Designing a binder against a SpoIIAA-like protein: one site, one swap at a time

A good binder has to answer every part of the surface it covers, and this site asks for several things at once. The target here is a SpoIIAA-like protein from Phyllobacteriaceae. The face in question combines oily side chains from helices, strands and loops with acidic residues on its helices and arginines close by. Loops at both ends of the chain also expose stretches of backbone, which has its own hydrogen-bonding needs. A side chain that suits the oily part may be useless beside a charge, and one that suits a charge may leave the backbone unsatisfied. The question at each position is which of these demands the binder residue is facing.

Target sequence: MLPLDRIPAVKRVGTSTLQVFALEISDDFSSADAENMLGLLEGAYTIRDRINLLIRIVGLQSFDVSDLSGDTARLLREETSEHVARCAIIGESGWASDIASLLSPRIEIETFDPDDEERAWAFVGAVEAAGKA

The starting binder is a 92-residue minibinder that meets this face with a helix and a three-stranded sheet.

Starting binder sequence: SFKKELDKIIKELEKIKKKAKPNDALTLLEIIGLLKKIKNDVKPGTYEVRFEVKDKGGKKQVNLQLTHTDKKGVFFYFYFNQLVELKPKKNQ

A model of the two together, with the target as the first chain:
Amino acid sequence: MLPLDRIPAVKRVGTSTLQVFALEISDDFSSADAENMLGLLEGAYTIRDRINLLIRIVGLQSFDVSDLSGDTARLLREETSEHVARCAIIGESGWASDIASLLSPRIEIETFDPDDEERAWAFVGAVEAAGKA
Amino acid sequence: SFKKELDKIIKELEKIKKKAKPNDALTLLEIIGLLKKIKNDVKPGTYEVRFEVKDKGGKKQVNLQLTHTDKKGVFFYFYFNQLVELKPKKNQ
Repeated sequence: MLPLDRIPAVKRVGTSTLQVFALEISDDFSSADAENMLGLLEGAYTIRDRINLLIRIVGLQSFDVSDLSGDTARLLREETSEHVARCAIIGESGWASDIASLLSPRIEIETFDPDDEERAWAFVGAVEAAGKA
Repeated sequence: SFKKELDKIIKELEKIKKKAKPNDALTLLEIIGLLKKIKNDVKPGTYEVRFEVKDKGGKKQVNLQLTHTDKKGVFFYFYFNQLVELKPKKNQ
């Protein structure tokens, strides 16, 4: 197991509505991070059965899901197909394509350059929570 | 047992959630939902969980790691490290 103070590549981003679930992905994304993302999404599904998803990629250095089990990959695709209507991915096109490959091809996925972040939020129907208040 | 350990962690997280500011409370609610789902569908293999909460002056640093390992390797890996901001106390 990793040290408890290690920061995961995937973290929750605050949103203006429960209808939208947002994540930020950074640094090094591995198969363990894909499994972590599935877990966070499954947590989100316990709150709302149907959501829009926003994924913001910031400073990603590597993407390697070669160790991801077929069962986990299948669950990611099946559950996003069932629970996610729209997905906005903010980031460089190569990284955005890599992240999109983990999700169901049946959902409406749009990618946005980092300078178009406001359009990404509009696509999913939320604004970022301004801060922890 | 693993289920009893999860119950203890869930109870601790619920106590923190009750005092947390709204965005952090929502994040904790999502984590609690996941732990309950895992508890209700324990699969063959080994589960490891590490949980630690530290006081940080009006905040709680919450650390949680959970893995599930079987013959094929680690199928589920979750870690959570967040500084949870607490609501101001009602005193007076």

On the binder's helix, Leu26 packs against the target's Leu18, Leu29 against Ile47, and Leu34 against Gly39 and Glu42. Between them, Glu30 forms a salt bridge with the target's Arg12. On the sheet, binder residues Arg50, Glu52, Asn63, Gln65 and Tyr79 gather around the target's first few residues, Met1 to Leu4. Everything that follows, structures and verdicts alike, was computed by a prediction model, and nobody has measured binding. Each design is compared with the reference, meaning the best design so far.

The first design makes two swaps in the starting binder: threonine 27 to tryptophan and arginine 50 to valine. Thr27, on the helix, only grazes the target's Arg12, while Arg50, on the first strand, lies against the target's Met1 and Leu4. Computed for threonine 27 to tryptophan with arginine 50 to valine: much weaker binding to the target. The model finds no placement it trusts, so there are no new contacts to read. One swap adds a great deal of bulk and the other removes a long, charged side chain, and this design can't say which matters more. The starting binder remains the reference.

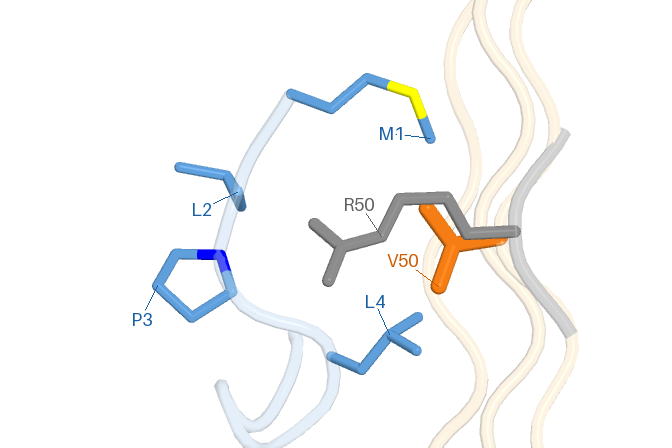
Arginine 50 to valine, laid onto the earlier design's pose, with the target's Met1, Leu2, Pro3 and Leu4; the old side chain is gray, the new one orange and the target's residues blue. These views use one predicted model apiece and draw its polar contacts as dashes; the text goes by what most predictions agree on, which may be fewer bonds.

The next design changes position 50 alone: arginine 50 to histidine. The old residue is the same Arg50, resting on the target's Met1 and Leu4. Scored the arginine 50 to histidine variant; predicted verdict, strongly detrimental. Again the model offers no reliable pose. Histidine is shorter than arginine, so it may not cover the same two target residues, though without a trusted structure that is only an inference. The reference is unchanged.

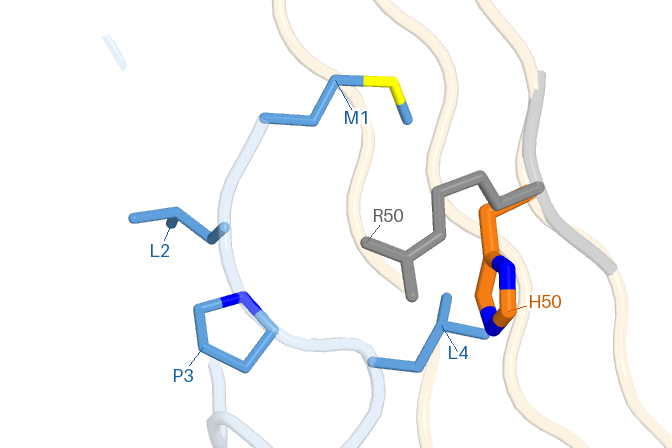
Arginine 50 to histidine, laid onto the earlier design's pose, with the target's Met1, Leu2, Pro3 and Leu4.

Attention moves to the helix, with leucine 26 to alanine. In the reference, Leu26 packs against the target's Leu18, one oily side chain against another. Probably, leucine 26 to alanine leaves the binder binding the target much less tightly. No dependable pose comes back, so the new contacts are unknown. The likely reason is size: alanine keeps the nonpolar character but has little side chain left to fill the space. Leucine stays in the reference.

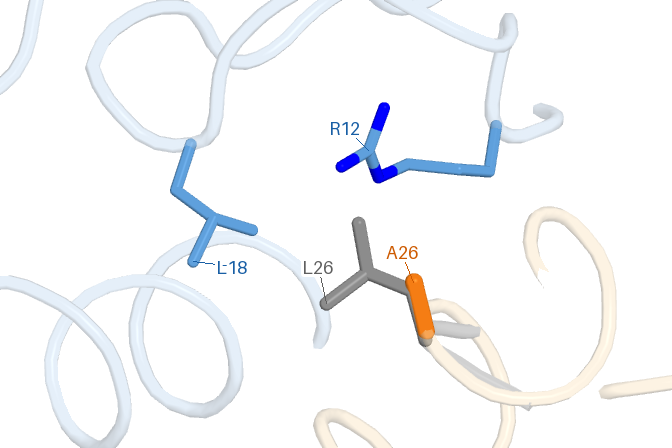
Leucine 26 to alanine, laid onto the earlier design's pose, with the target's Arg12 and Leu18.

The next swap is glutamine 65 to leucine, on the second strand. Gln65 does two jobs: it packs on the target's Met1, Leu2 and Leu4, and its side chain hydrogen-bonds to the backbone of Leu2. Predicted affinity for the glutamine 65 to leucine variant goes down, and by a large margin. The model can't place this binder with confidence. Leucine is similar in size and suits oily neighbors, but it can't form a side-chain hydrogen bond, and that loss is the probable cost. The reference keeps its glutamine.

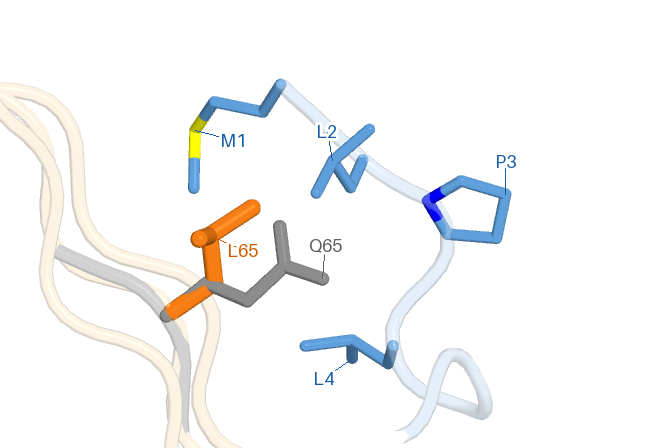
Glutamine 65 to leucine, laid onto the earlier design's pose, with the target's Met1, Leu2, Pro3 and Leu4.

Two swaps on the third strand come together next: phenylalanine 76 to arginine and phenylalanine 78 to tyrosine. Phe76 only brushes the target's Glu35, and Phe78 has no steady contact with the target. With phenylalanine 76 to arginine and phenylalanine 78 to tyrosine, this binder is predicted to grip the target better. Arg76 now forms a salt bridge with the target's Glu42 and packs on Leu75, while Tyr78 lightly touches Glu42. Nearby, Tyr79 gains a hydrogen bond to the backbone of the target's Pro3, Phe80 packs on Gly39, and Gln82 hydrogen-bonds to Asn36, though Leu29 loses Ile47. A positive charge beside an acidic residue is a plausible benefit, but the two swaps were never separated. Both are carried forward in the new reference.

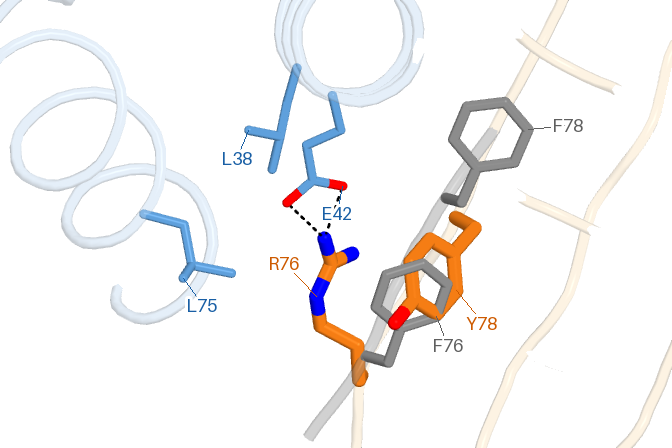
Phenylalanine 76 to arginine and phenylalanine 78 to tyrosine, with the old binder laid onto the new pose, and the target's Leu38, Glu42 and Leu75.

Back on the helix, the next design tries glutamate 30 to arginine. In the current reference, Glu30 holds its salt bridge with the target's Arg12 and packs on Gly43, Ala44 and Ile47. Computed for glutamate 30 to arginine: much weaker binding to the target. The predicted pose can't be trusted, so no replacement contacts can be claimed. The simplest inference is charge: the swap trades an attractive pair for two positive side chains in the same neighborhood. Glu30 stays.

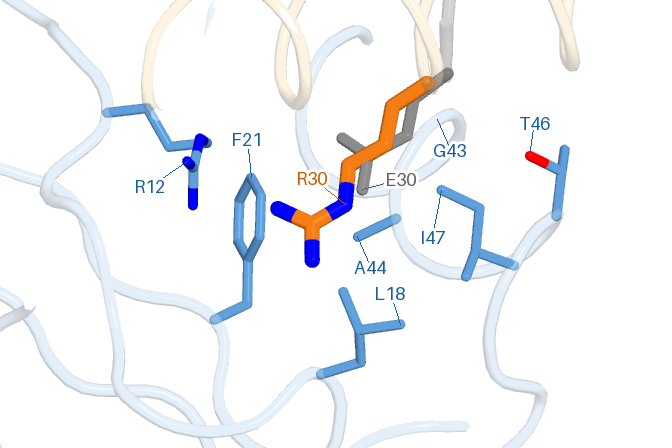
Glutamate 30 to arginine, with the target's Arg12, Leu18, Phe21, Gly43, Ala44, Thr46 and Ile47.

On the third strand, between the two positions already changed, comes tyrosine 77 to arginine. Tyr77 packs on the target's Glu35, an aromatic ring against an acidic residue. Scored the tyrosine 77 to arginine variant; predicted verdict, beneficial. Arg77 forms a salt bridge with that same Glu35 and also packs on the target's Leu2. Opposite charges probably make better use of Glu35 than the tyrosine did, and the long arginine side chain still finds an oily neighbor. This swap joins the reference.

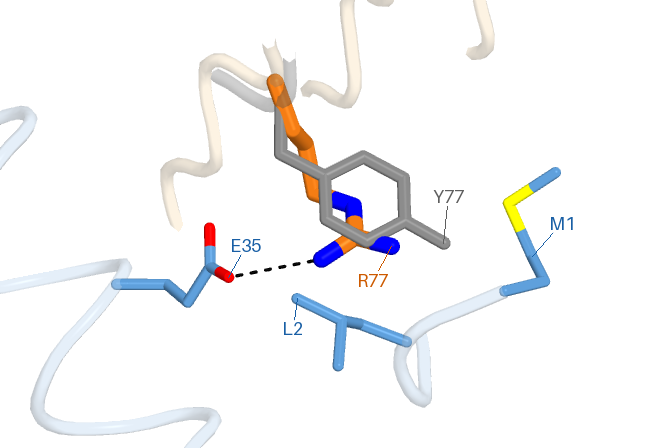
Tyrosine 77 to arginine, with the target's Met1, Leu2 and Glu35.

The neighboring position is tested with tyrosine 79 to glutamate. Tyr79 is one of the busiest residues in the reference, packing on the target's Leu2, Ala32, Glu35 and Asn36 and hydrogen-bonding to the backbone of Pro3. Probably, tyrosine 79 to glutamate leaves the binder binding the target much less tightly. Glu79 does find a salt bridge with the target's Arg6 and still packs on Arg6 and Asn36, but it sits near Glu35, which carries the same negative charge. Elsewhere, Gln61 and Asn81 lose their hydrogen bonds to the backbone of Arg6. One new salt bridge apparently doesn't repay the loss of the aromatic ring and its contacts. The reference is unchanged.

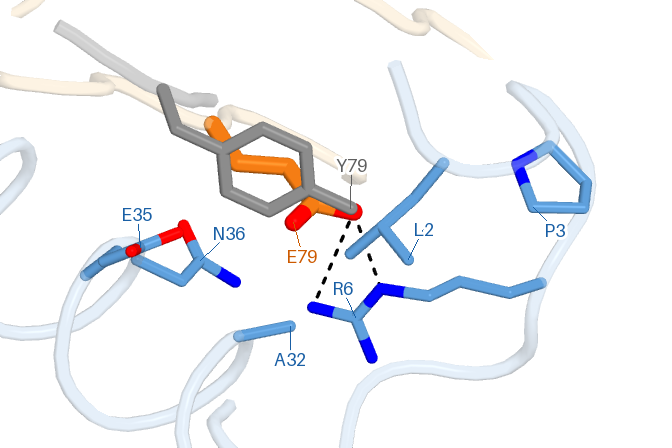
Tyrosine 79 to glutamate, with the target's Leu2, Pro3, Arg6, Ala32, Glu35 and Asn36.

Near the end of the helix, the next swap is leucine 34 to alanine. Leu34 now packs on the target's Glu42 and Thr46. Predicted affinity for the leucine 34 to alanine variant goes down, clearly though not drastically. Ala34 makes only light contact with the target's Gly39 and Gly43. Some neighbors compensate, with Leu29 regaining Ile47 and Ile31 reaching Leu40, but Lys54 loses a salt bridge with Asp5. The smaller side chain probably gives up too much contact. Leucine remains in the reference.

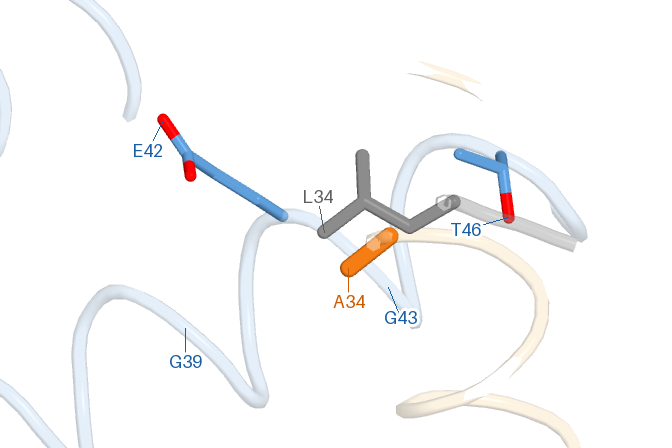
Leucine 34 to alanine, with the target's Gly39, Glu42, Gly43 and Thr46.

A gentler change at position 79 follows: tyrosine 79 to phenylalanine, which keeps the ring and removes only the hydroxyl. The reference tyrosine still packs on the target's Leu2, Ala32, Glu35 and Asn36 and hydrogen-bonds to the backbone of Pro3. With tyrosine 79 to phenylalanine, this binder is predicted to grip the target worse. Phe79 keeps Ala32, Glu35 and Asn36 but loses Leu2 and the hydrogen bond. Gln65 and Asn81 also lose hydrogen bonds to the target's backbone, at Leu2 and Arg6. The missing hydroxyl is the likely cause, since nothing else about the side chain changed. Tyr79 stays.

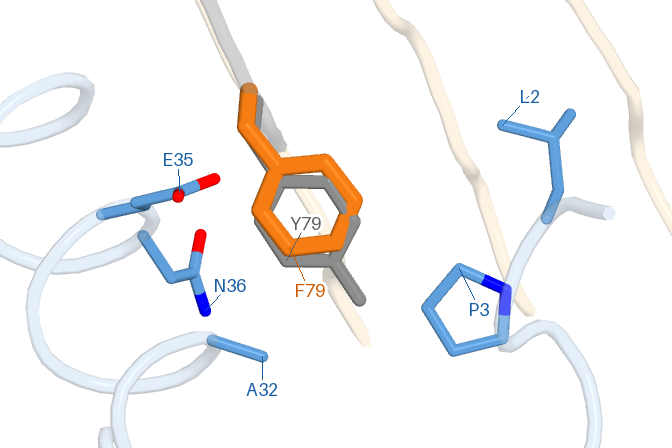
Tyrosine 79 to phenylalanine, with the target's Leu2, Pro3, Ala32, Glu35 and Asn36.

Farther along the same strand comes asparagine 81 to tryptophan. Asn81 is small but well used: its side chain hydrogen-bonds to the backbone of the target's Arg6 and packs on Pro8, and its own backbone hydrogen-bonds to Asn36. Computed for asparagine 81 to tryptophan: much weaker binding to the target. Trp81 keeps only the packing on Pro8. Both hydrogen bonds disappear, as do the Lys54 salt bridge with Asp5 and the packing of Leu83 on Pro8. The large aromatic ring probably can't stand in for a compact polar side chain here. The reference keeps asparagine.

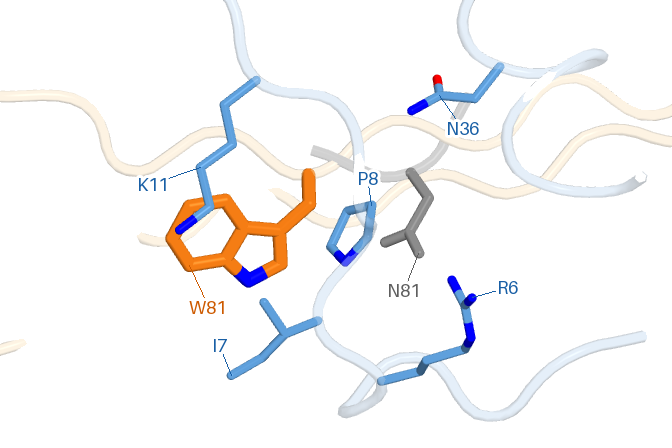
Asparagine 81 to tryptophan, with the target's Arg6, Ile7, Pro8, Lys11 and Asn36.

Position 34 returns with a larger side chain: leucine 34 to phenylalanine. The leucine packs on the target's Glu42 and Thr46. Scored the leucine 34 to phenylalanine variant; predicted verdict, beneficial. Phe34 itself packs only on Glu42, so its own contacts don't explain the gain. The changes lie elsewhere on the helix: Pro22 now packs on the target's Ala130, Leu29 on Ala133, and Asn23 hydrogen-bonds to the backbone of Gly131, while Leu26 gives up Leu18 and Glu30 gives up Ala44. A bulkier side chain may favor a slightly different fit of the helix, but that is a tentative reading. This swap is carried into the new reference.

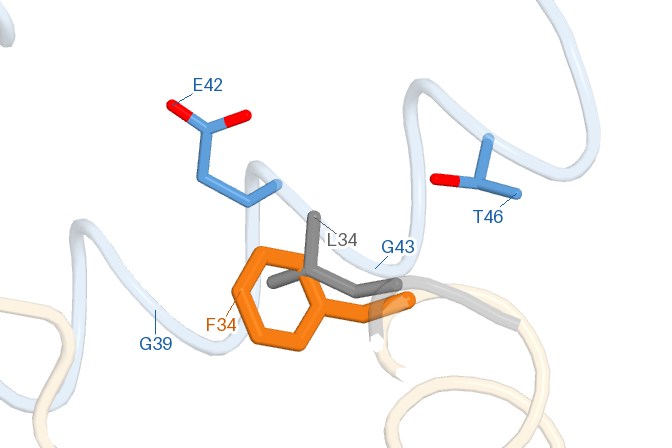
Leucine 34 to phenylalanine, with the target's Gly39, Glu42, Gly43 and Thr46.

The next design revisits the helix with leucine 26 to isoleucine. In the updated reference, Leu26 packs on the target's Arg12. Probably, leucine 26 to isoleucine leaves the binder binding the target much less tightly. Ile26 packs on Leu18 instead, and Lys37 gains a salt bridge with Glu42. Against that, Pro22 loses Ala130 and Gly131, and Asn23 loses its hydrogen bond to the backbone of Gly131. The two side chains are equally oily and equal in size, so their different shape may be what disturbs this end of the helix. The contacts only partly account for so large a drop. Leucine stays.

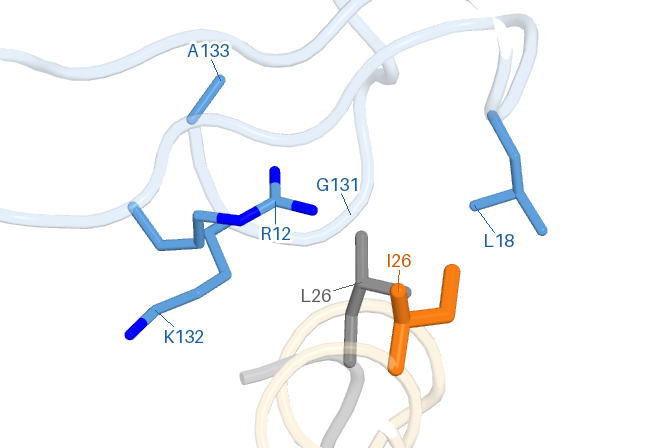
Leucine 26 to isoleucine, with the target's Arg12, Leu18, Gly131, Lys132 and Ala133.

Now tyrosine 79 to glutamate is tried a second time, on a reference that also carries Phe34. Tyr79 has the same partners as before: Leu2, Ala32, Glu35, Asn36 and the backbone of Pro3. Predicted affinity for the tyrosine 79 to glutamate variant goes down, again by a large margin. This time the model gives no pose worth reading, so even the salt bridge with Arg6 can't be counted on. Negative charge near the target's Glu35 remains a reasonable suspect. The reference is unchanged.

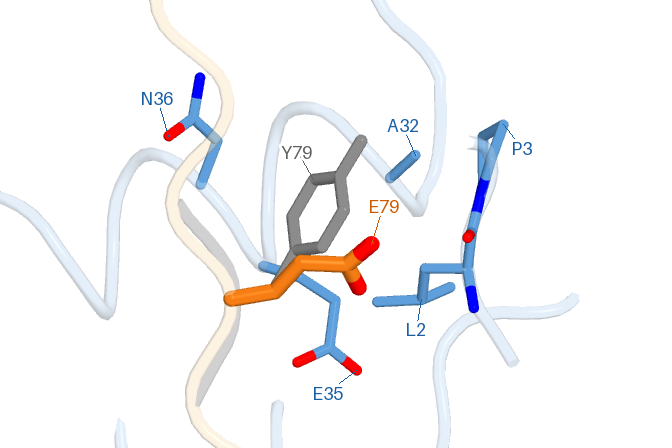
Tyrosine 79 to glutamate, laid onto the earlier design's pose, with the target's Leu2, Pro3, Ala32, Glu35 and Asn36.

On the second strand, the next swap is threonine 67 to isoleucine. Thr67 has no steady contact with the target. With threonine 67 to isoleucine, this binder is predicted to grip the target far worse. Ile67 doesn't reach the target either, and no other contact is seen to change. The contacts simply don't explain this result. The reference keeps threonine.

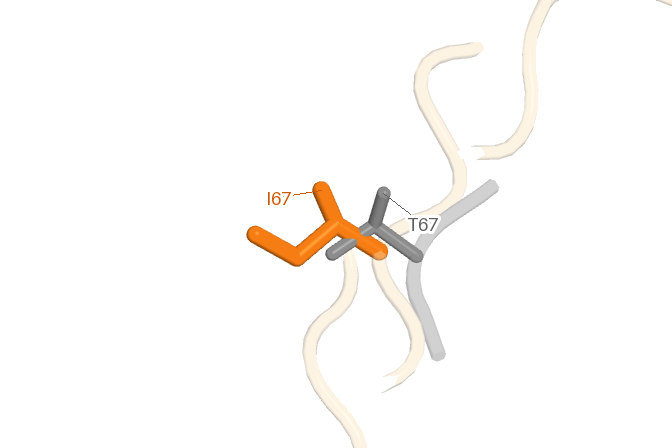
Threonine 67 to isoleucine, where no target residue is close enough to be drawn.

Position 65 is then tested with a shorter polar residue: glutamine 65 to serine. In the reference, Gln65 packs on the target's Leu2 and hydrogen-bonds to its backbone. Computed for glutamine 65 to serine: much weaker binding to the target. Ser65 still packs on Leu2, but the hydrogen bond is gone. Gln61 picks up contacts with Leu4, while Pro22 loses Ala130, Glu30 loses Phe21 and Arg77 loses Leu2. Serine is polar but short, so it probably can't do what glutamine's longer side chain does. Glutamine stays.

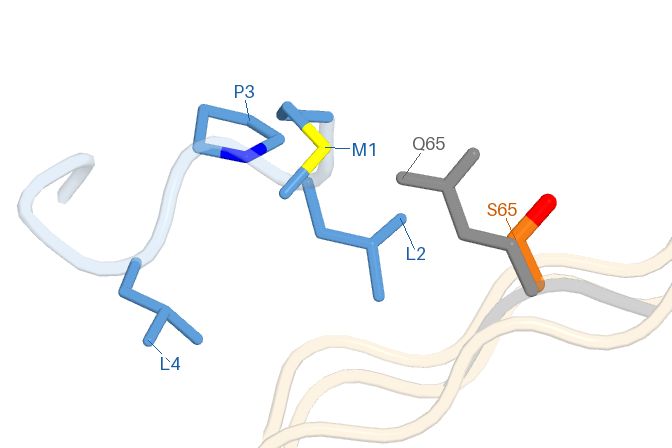
Glutamine 65 to serine, with the target's Met1, Leu2, Pro3 and Leu4.

The same position then takes a branched, oily side chain: glutamine 65 to isoleucine. The old residue again offers its packing on Leu2 and its hydrogen bond to that residue's backbone. Scored the glutamine 65 to isoleucine variant; predicted verdict, detrimental, though less severely than with serine. Ile65 makes only slight contact with the target's Leu2 and Leu4, and Arg50 loses its packing on Met1. As with leucine, the side chain can't hydrogen-bond, which likely explains at least part of the loss. The reference stands.

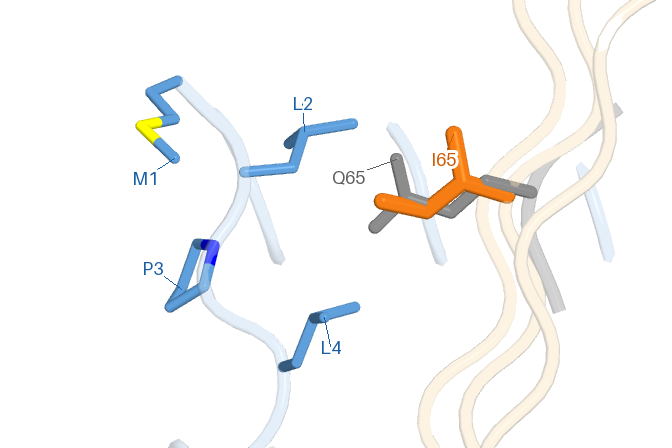
Glutamine 65 to isoleucine, with the target's Met1, Leu2, Pro3 and Leu4.

That leaves the leucine 34 to phenylalanine design as the overall best. It differs from the starting binder by four swaps: Phe34, Arg76, Arg77 and Tyr78. The model ranks it far better than the start, with a confident predicted interface.

Final binder sequence: SFKKELDKIIKELEKIKKKAKPNDALTLLEIIGFLKKIKNDVKPGTYEVRFEVKDKGGKKQVNLQLTHTDKKGVFRRYYFNQLVELKPKKNQ

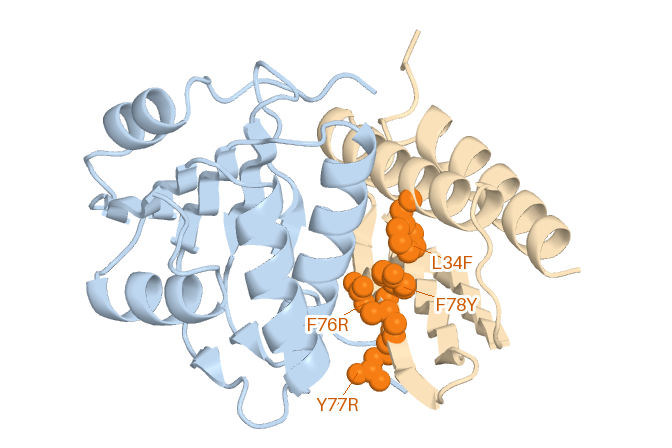
The whole final complex, with the target in pale blue, the binder in pale orange and the side chains that differ from the start as orange spheres.

What does this target want from a binder? On the sheet, the predictions favor tyrosine at 79, where both the ring and the hydroxyl seem to count, and disfavor a negative charge there, close to the target's Glu35. They favor side chains that can hydrogen-bond to the loop backbone: glutamine at 65, where leucine, isoleucine and serine all fall short, and asparagine at 81, where tryptophan does. Arginine at 77 suits Glu35. Arginine at 76 may suit Glu42 in the same way, but it arrived together with Tyr78, so its share is unknown.

On the helix, the predictions favor glutamate at 30 to pair with the target's Arg12, and they warn against a positive charge there. Position 26 wants leucine specifically, since both alanine and isoleucine are costly. Position 34 wants bulk, with phenylalanine ahead of leucine and leucine ahead of alanine. Arginine at 50 is best left alone: histidine fails on its own, and valine was tried only alongside tryptophan 27, so neither of those two swaps can be judged separately. Threonine 67 is also best kept, for reasons the contacts don't reveal. Overall, the model rewards matching each side chain to its local partner, with opposite charge for charge, hydrogen-bonding groups for exposed backbone and well-fitted bulk for the oily stretches.